Mutations in a minibinder against UPF0102 protein GH141_04730

The target is the bacterial UPF0102 protein GH141_04730.

Target sequence: MNRKSLGRRGEEIAQRFLKKQGYRILARNFHTRWGELDIVAQDGAEVVFVEVKTRTSSDFVRPEEAVNFKKQDHLRKAAEIWLAKNYSLEPPPCRFDVVAVIIKKDNEPEIEHLRDAFQ

Starting binder sequence: PPSHDERVIATFLAYMYRRGGRGVRKAASILRRVQARLGEVKDARELRELLRELAAQEEDEEIREAIEDGIDFVDEVIRGLQ

Predicted complex (target, then binder):
Amino acid sequence: MNRKSLGRRGEEIAQRFLKKQGYRILARNFHTRWGELDIVAQDGAEVVFVEVKTRTSSDFVRPEEAVNFKKQDHLRKAAEIWLAKNYSLEPPPCRFDVVAVIIKKDNEPEIEHLRDAFQ
Amino acid sequence: PPSHDERVIATFLAYMYRRGGRGVRKAASILRRVQARLGEVKDARELRELLRELAAQEEDEEIREAIEDGIDFVDEVIRGLQ
């Protein structure tokens, strides 16, 4: 499975996991000049911007170690664009989560959800 | 409902506010300087011009670069809200 197919499958798995946890999916793959917001979800009153990390077991990287400051800043800019398009002057509280999906050939995927991974 | 310009200005201010709250000192400084002169800003174009003026007067290279990054952000917000 190439990286593009792996990433797409990981995002589908993450989306289903979030729905099962009670989140409502608001958007997927929201593109800006700085990059994409993988998943935008609602958790009660909060809007949650979810970065999905998809790996095989041999490639696993801890979620917080994989999002460097430059990537975080790009995601913050993308999030502000999304909020501006969807809310007027009083956007809801929001946070950034990471969902790590480890795809295993013979087993169910392993999912790690890091809530509030960065601000 | 708020105008396009009001949304652009509000979006920029929210972005700078959140960065300052995360400990980005330059963002907090820029926010205070823009807020002090916000009464001079009637639309998104004037916000951009104010930021250019602040960048041109700024002697600290890091702060100047942060202001210029803010101008780029304003431009993207303008495009994204159209």

All structures and binding effects described here are computed predictions, not measurements.

The first variant changes binder Asp69 to His and Phe73 to Tyr. Asp69 forms a salt bridge with target Lys77 near the like-charged Asp73, while Phe73 rests against target Trp34, Lys77 and Glu80. The variant is predicted to engage the target less tightly than the reference, here the starting design. It yields no reliable bound structure, so the cause is unclear.

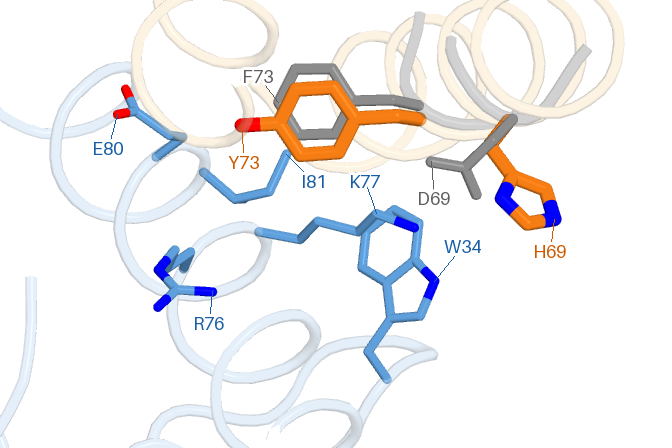
Phe73 to Tyr and Asp69 to His, overlaid on the earlier pose near target Trp34, Lys77 and Glu80, with old side chains gray, new ones orange and target residues blue. The close-ups each come from a single predicted structure, whose polar contacts are dashed; only those that persist from model to model count as bonds in the text.

The next mutation is Gly80 to Ile, in the binder's fourth helix, where the glycine only grazes target Lys85. The modelled interaction is greatly reinforced. Ile80 packs against target Phe30, Thr32 and Ile81, probably burying a largely nonpolar patch that glycine leaves uncovered. This variant becomes the reference.

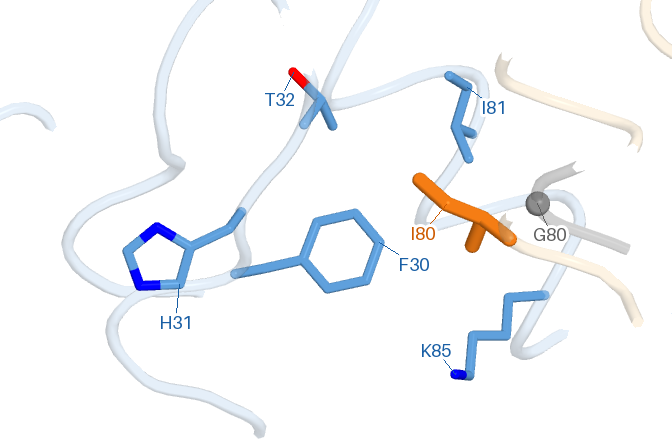
Gly80 to Ile, with target Phe30, Thr32 and Ile81.

Binder Arg22, in the first helix, lies against the like-charged target Arg76 and is changed to Ala. The mutation leaves predicted affinity about the same. Ala22 touches target Gln119, and binder Tyr15 gains a hydrogen bond to target Asp73, but contacts along the fourth helix are lost, perhaps offsetting any relief from repulsion. The reference stands.

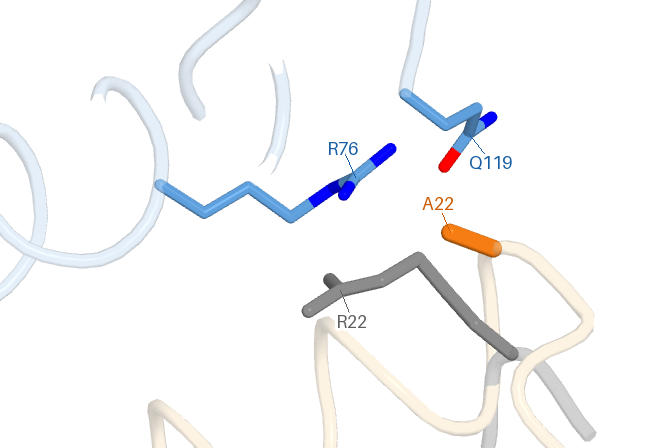
Arg22 to Ala, with target Arg76 and Gln119.

Binder Ala14 to Val is paired with Glu76 to Leu. Ala14 barely reaches target Glu80, whereas Glu76 contacts target Thr32, Arg33, Trp34 and Ile81 and hydrogen-bonds to the Arg33 backbone. Predicted binding gets much worse, and the pair is dropped. No dependable pose emerges. Leucine cannot make that hydrogen bond, although Val14 may also contribute.

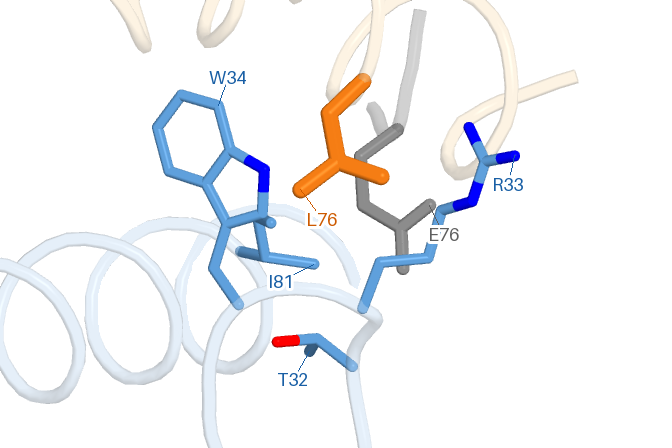
Glu76 to Leu, with target Thr32, Arg33, Trp34 and Ile81.

Binder Glu76 to Gln alters the same partner of target Arg33 on its own, keeping its shape but removing its charge. This variant is expected to come out far behind the reference. Gln76 still touches target Arg33 and Trp34 but loses the backbone hydrogen bond, and binder Ile80 slips off target Phe30 and Thr32. The carboxylate appears to hold this end of the helix in place, and Glu76 is retained.

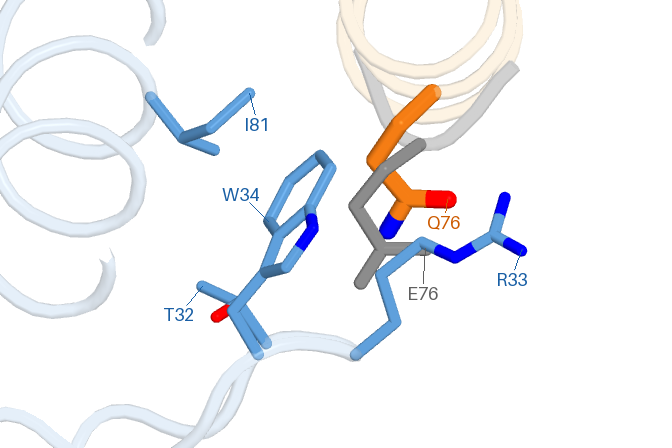
Glu76 to Gln, with target Thr32, Arg33, Trp34 and Ile81.

Binder Asp72 to Tyr comes with Arg79 to Met. Asp72 forms a salt bridge with target Arg33, and Arg79 brushes target His31. The computed outcome is a large loss against the reference, which stands. Tyr72 only skims target Arg33 and Trp34, Met79 makes no lasting contact, and Ile80 again leaves target Phe30 and Thr32. That disturbed packing may explain the loss, but either mutation could cause it.

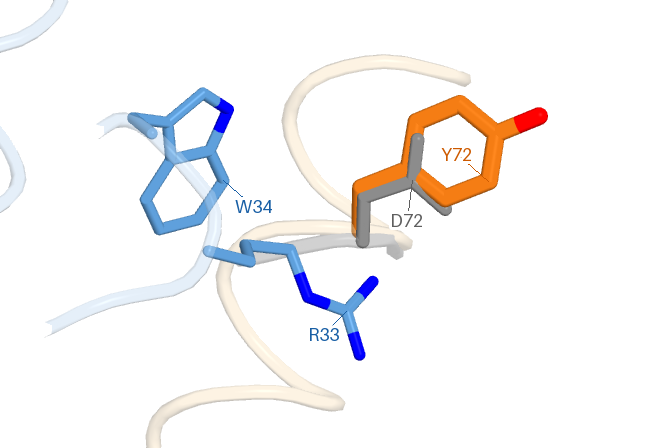
Asp72 to Tyr, with target Arg33 and Trp34.

Binder Arg19 to Ala and Arg22 to Ala together remove a salt bridge to target Asp73 and a like-charge contact with target Arg76. This binder is predicted to engage the target more tightly than the reference does, and replaces it. Ala22 packs against target Arg76, Ala19 makes only light contact, and binder Tyr15 settles against target Asp73 and Arg76, hydrogen-bonding to the former. Since Arg22 to Ala alone is neutral, the gain seems to need the change at position 19, perhaps by further reducing bulk and positive charge near target Arg76.

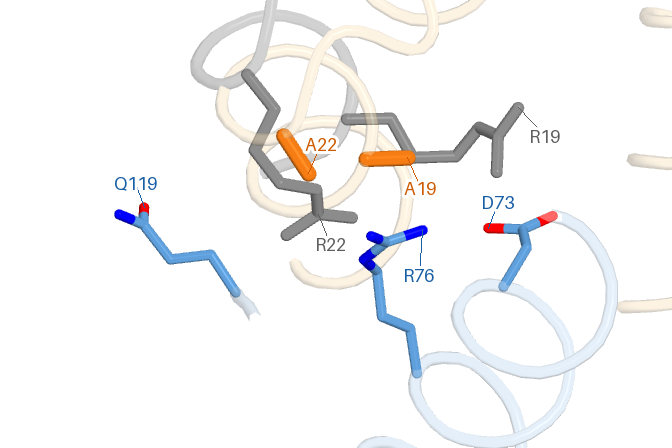
Arg19 to Ala and Arg22 to Ala, with target Asp73, Arg76 and Gln119.

Binder Asp72, now resting against target Arg33 without a salt bridge, is lengthened to Glu. The modelled interaction is essentially undisturbed. Glu72 barely meets target Arg33 and Trp34, suggesting that the extra reach adds little. The mutation is not carried forward.

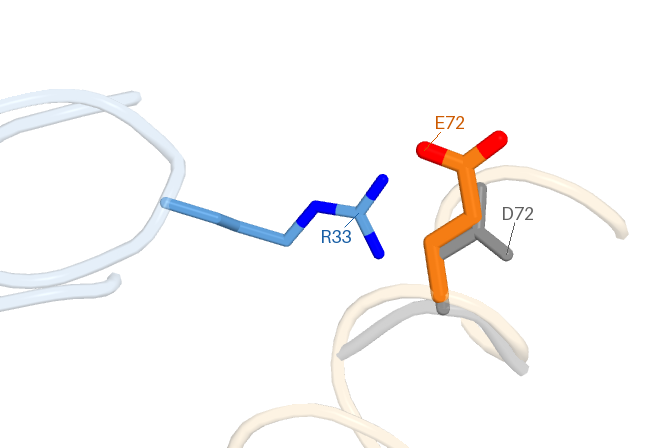
Asp72 to Glu, with target Arg33.

Binder Glu6 to Met is combined with Ile80 to Leu. Glu6 grazes target Leu89, and Ile80 covers target Phe30, Thr32 and Ile81. The mutations compromise predicted affinity and are discarded. Met6 has no stable contact, while Leu80 gains a hydrogen bond from its backbone to target Lys85 but loses Phe30. Binder Pro2 and Tyr15 also lose contacts. Isoleucine's branching may fit the patch better, though the two effects cannot be separated.

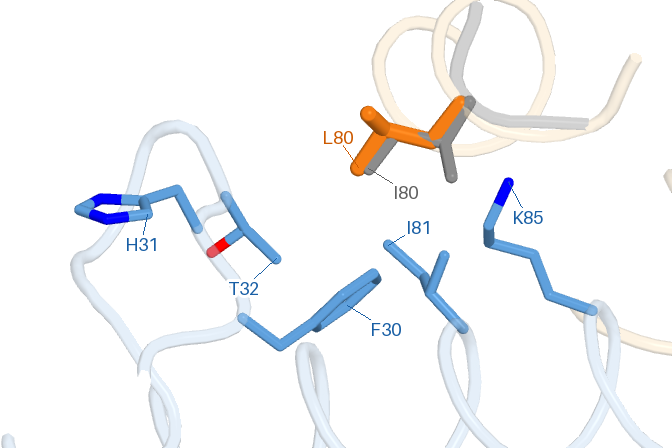
Ile80 to Leu, with target Phe30, Thr32, Ile81 and Lys85.

The next variant changes binder Ala14, at the edge of target Glu80, to Ser, and Phe73, which lies on target Trp34, Lys77 and Ile81, to Trp. Predicted binding gets far worse, so the reference is kept. No credible complex is obtained. The larger ring may crowd its site, or serine may weaken the first helix.

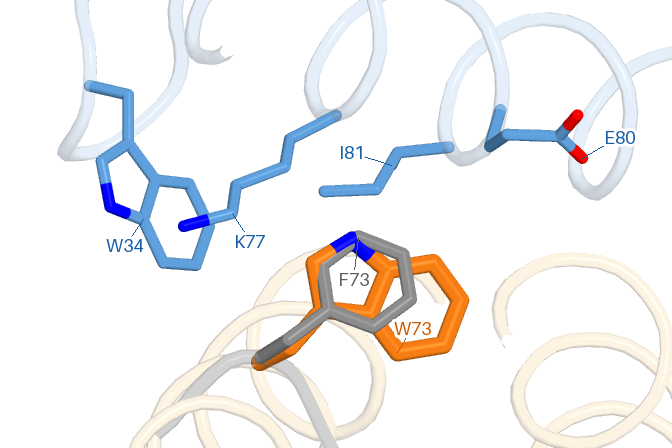
Phe73 to Trp, with target Trp34, Lys77, Glu80 and Ile81.

Binder Glu76 to Lys reverses the charge of the side chain bonded to the backbone of target Arg33. The variant is expected to fall far behind the reference and is set aside. Its pose is uncertain, but lysine cannot accept a hydrogen bond and would put positive charge beside the arginine. Together with the Leu and Gln variants, this points to a need for the carboxylate.

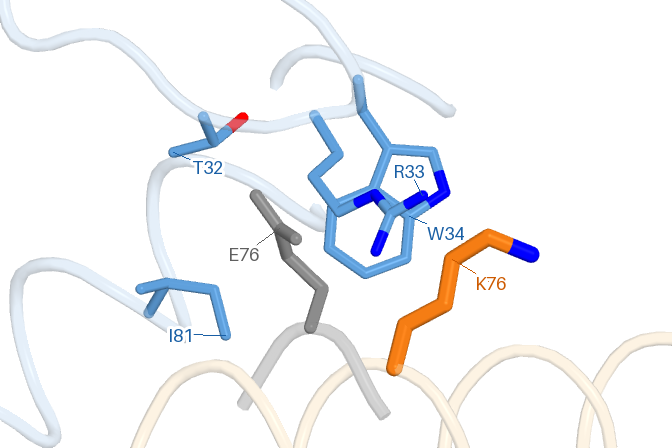
Glu76 to Lys, with target Thr32, Arg33, Trp34 and Ile81.

Binder Asp72 to Gln and Phe73 to Lys replace the residue against target Arg33 and the ring against target Trp34, Lys77 and Ile81. The computed result is a large loss, and neither is adopted. There is no trustworthy pose to inspect. Trading aromatic packing for a positive charge near target Lys77 is a plausible cause, though not an isolated one.

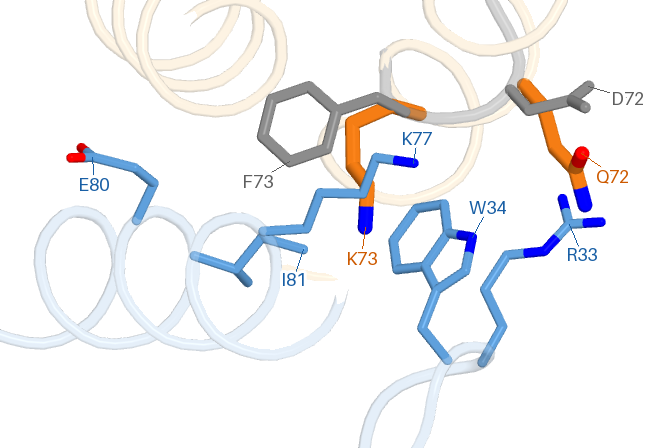
Phe73 to Lys and Asp72 to Gln, overlaid on the earlier pose near target Arg33, Trp34 and Lys77.

Binder His4 to Leu, in the first helix, accompanies Asp43 to Thr, in a loop. Neither original residue consistently touches the target. This binder is predicted to engage the target more tightly than the reference does, and takes its place. The new residues also stay clear of the target, and the only added contact is between binder Ala22 and target Gln119. The contacts do not explain the gain.

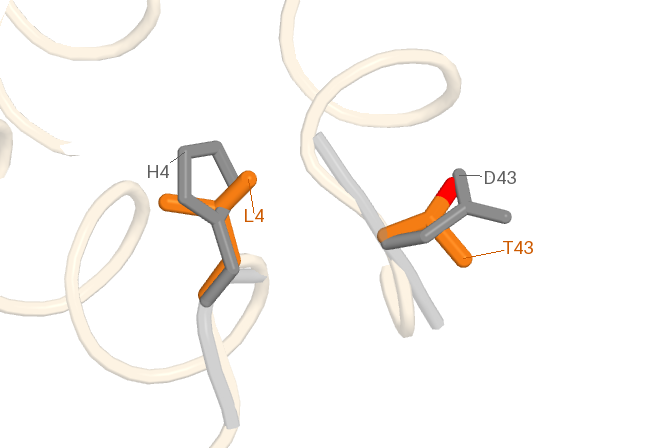
His4 to Leu and Asp43 to Thr, with no target residue close enough to be drawn.

Binder Asp72, now just brushing target Arg33 and Trp34, becomes Ile, and Phe73, on target Trp34, Lys77 and Ile81, becomes Tyr. The modelled interaction is largely undisturbed, and the reference stands. Ile72 packs against target Arg33, while Tyr73 keeps the ring's contacts and hydrogen-bonds to the target Lys77 backbone. Binder Asp69 loses its salt bridge, possibly cancelling these gains. Tyrosine therefore seems tolerable here, despite the first variant.

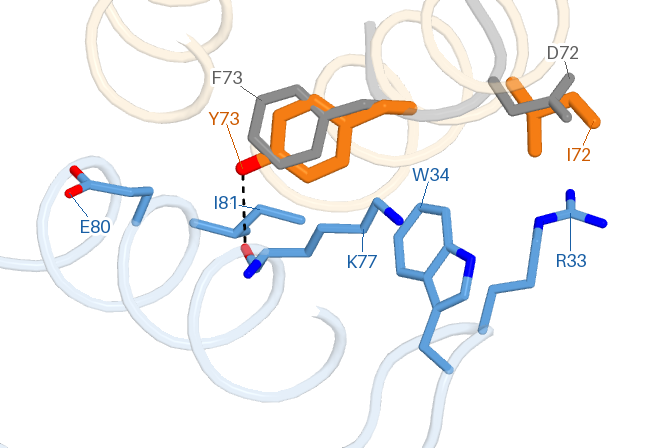
Phe73 to Tyr and Asp72 to Ile, with target Arg33, Trp34, Lys77 and Ile81.

Binder Arg7 to Tyr is made with Ala19 to Asp. Arg7 hydrogen-bonds to the backbone of target Ala84, and Ala19 lightly touches target Asp73 and Arg76. The mutations severely compromise predicted affinity and are not kept. Tyr7 lies against target Ser88 and Leu89 without that bond, Asp19 faces the like-charged target Asp73, and binder Tyr15 and Ala22 lose contacts. Both the missing bond and the repulsion could contribute.

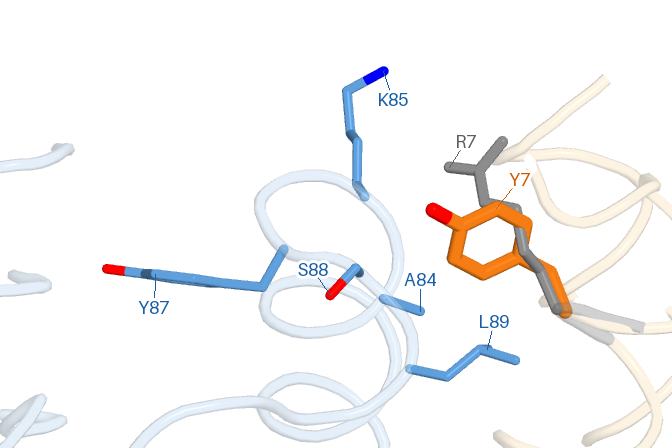
Arg7 to Tyr, with target Ala84, Ser88 and Leu89.

Binder Val24 to Ile is paired with Asp69 to Asn. Val24 sits in a loop against target Phe69, and Asp69 bridges to target Lys77 near Asp73. Predicted binding stays about where it was, as does the reference. Ile24 shifts to target Asp73, and Asn69 has no persistent contact. Losing an attraction and a repulsion together may roughly balance out.

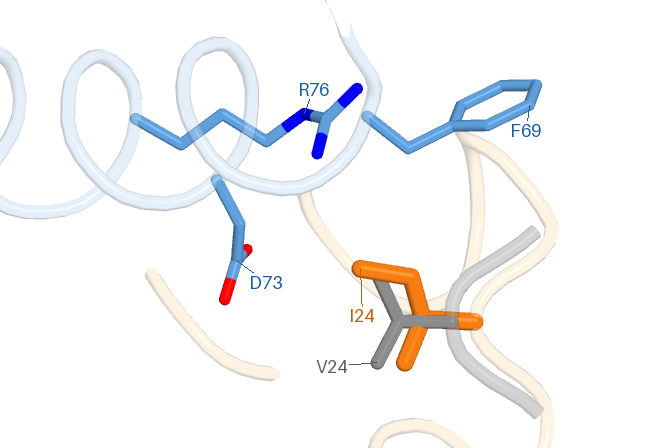
Val24 to Ile, with target Phe69, Asp73 and Arg76.

Binder Ala10 to Lys and Asp72 to Met change residues that skim target Leu89 and target Arg33 and Trp34, respectively. The variant is expected to come out level with the reference and is not adopted. Lys10 hydrogen-bonds to the target Leu89 backbone, while Met72 remains marginal. The new bond may be too exposed to add much.

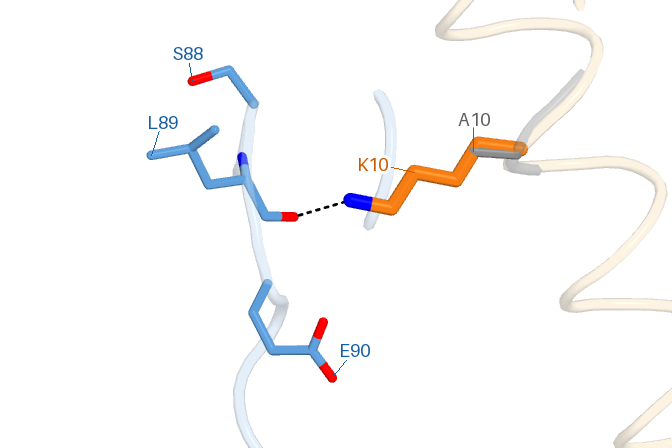
Ala10 to Lys, with target Ser88, Leu89 and Glu90.

The best design overall carries His4 to Leu, Arg19 to Ala, Arg22 to Ala, Asp43 to Thr and Gly80 to Ile. It has a confidently modelled interface and is predicted to bind far better than the starting design.

Final binder sequence: PPSLDERVIATFLAYMYRAGGAGVRKAASILRRVQARLGEVKTARELRELLRELAAQEEDEEIREAIEDGIDFVDEVIRILQ

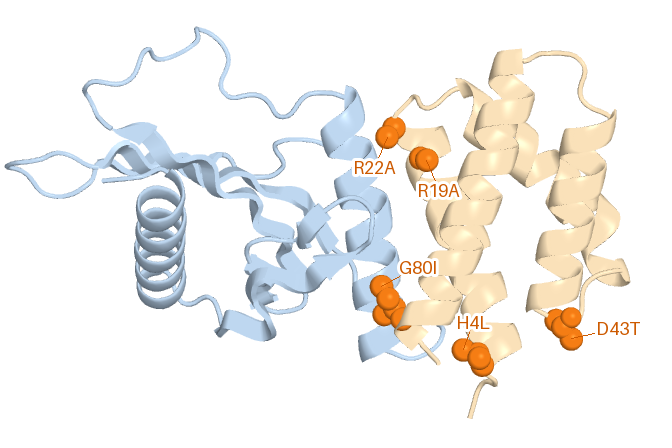
The final complex, with the target pale blue, the binder pale orange and side chains that differ from the start as orange spheres.

The predictions favor an interface carried by the binder's first and fourth helices. In the fourth, they call for a branched hydrophobe at position 80, preferably Ile, over target Phe30, Thr32 and Ile81, and Glu at 76 to bond with the target Arg33 backbone. Position 73 suits Phe, or possibly Tyr, against target Trp34, Lys77 and Ile81, with binder Val77 and Leu81 extending the nonpolar face. Position 72 accepts several side chains.

In the first helix, the favored design keeps Arg7 bonded to the target Ala84 backbone, Tyr15 to target Asp73 and Arg18 to target Glu80, with small neutral residues at 19 and 22 beside target Arg76. The predictions argue most clearly against removing or reversing the charge of binder Glu76. On the weaker evidence of paired mutations, they also disfavor Trp or Lys at binder position 73, Tyr at 7 or 72, Asp at 19 and replacement of Ala14.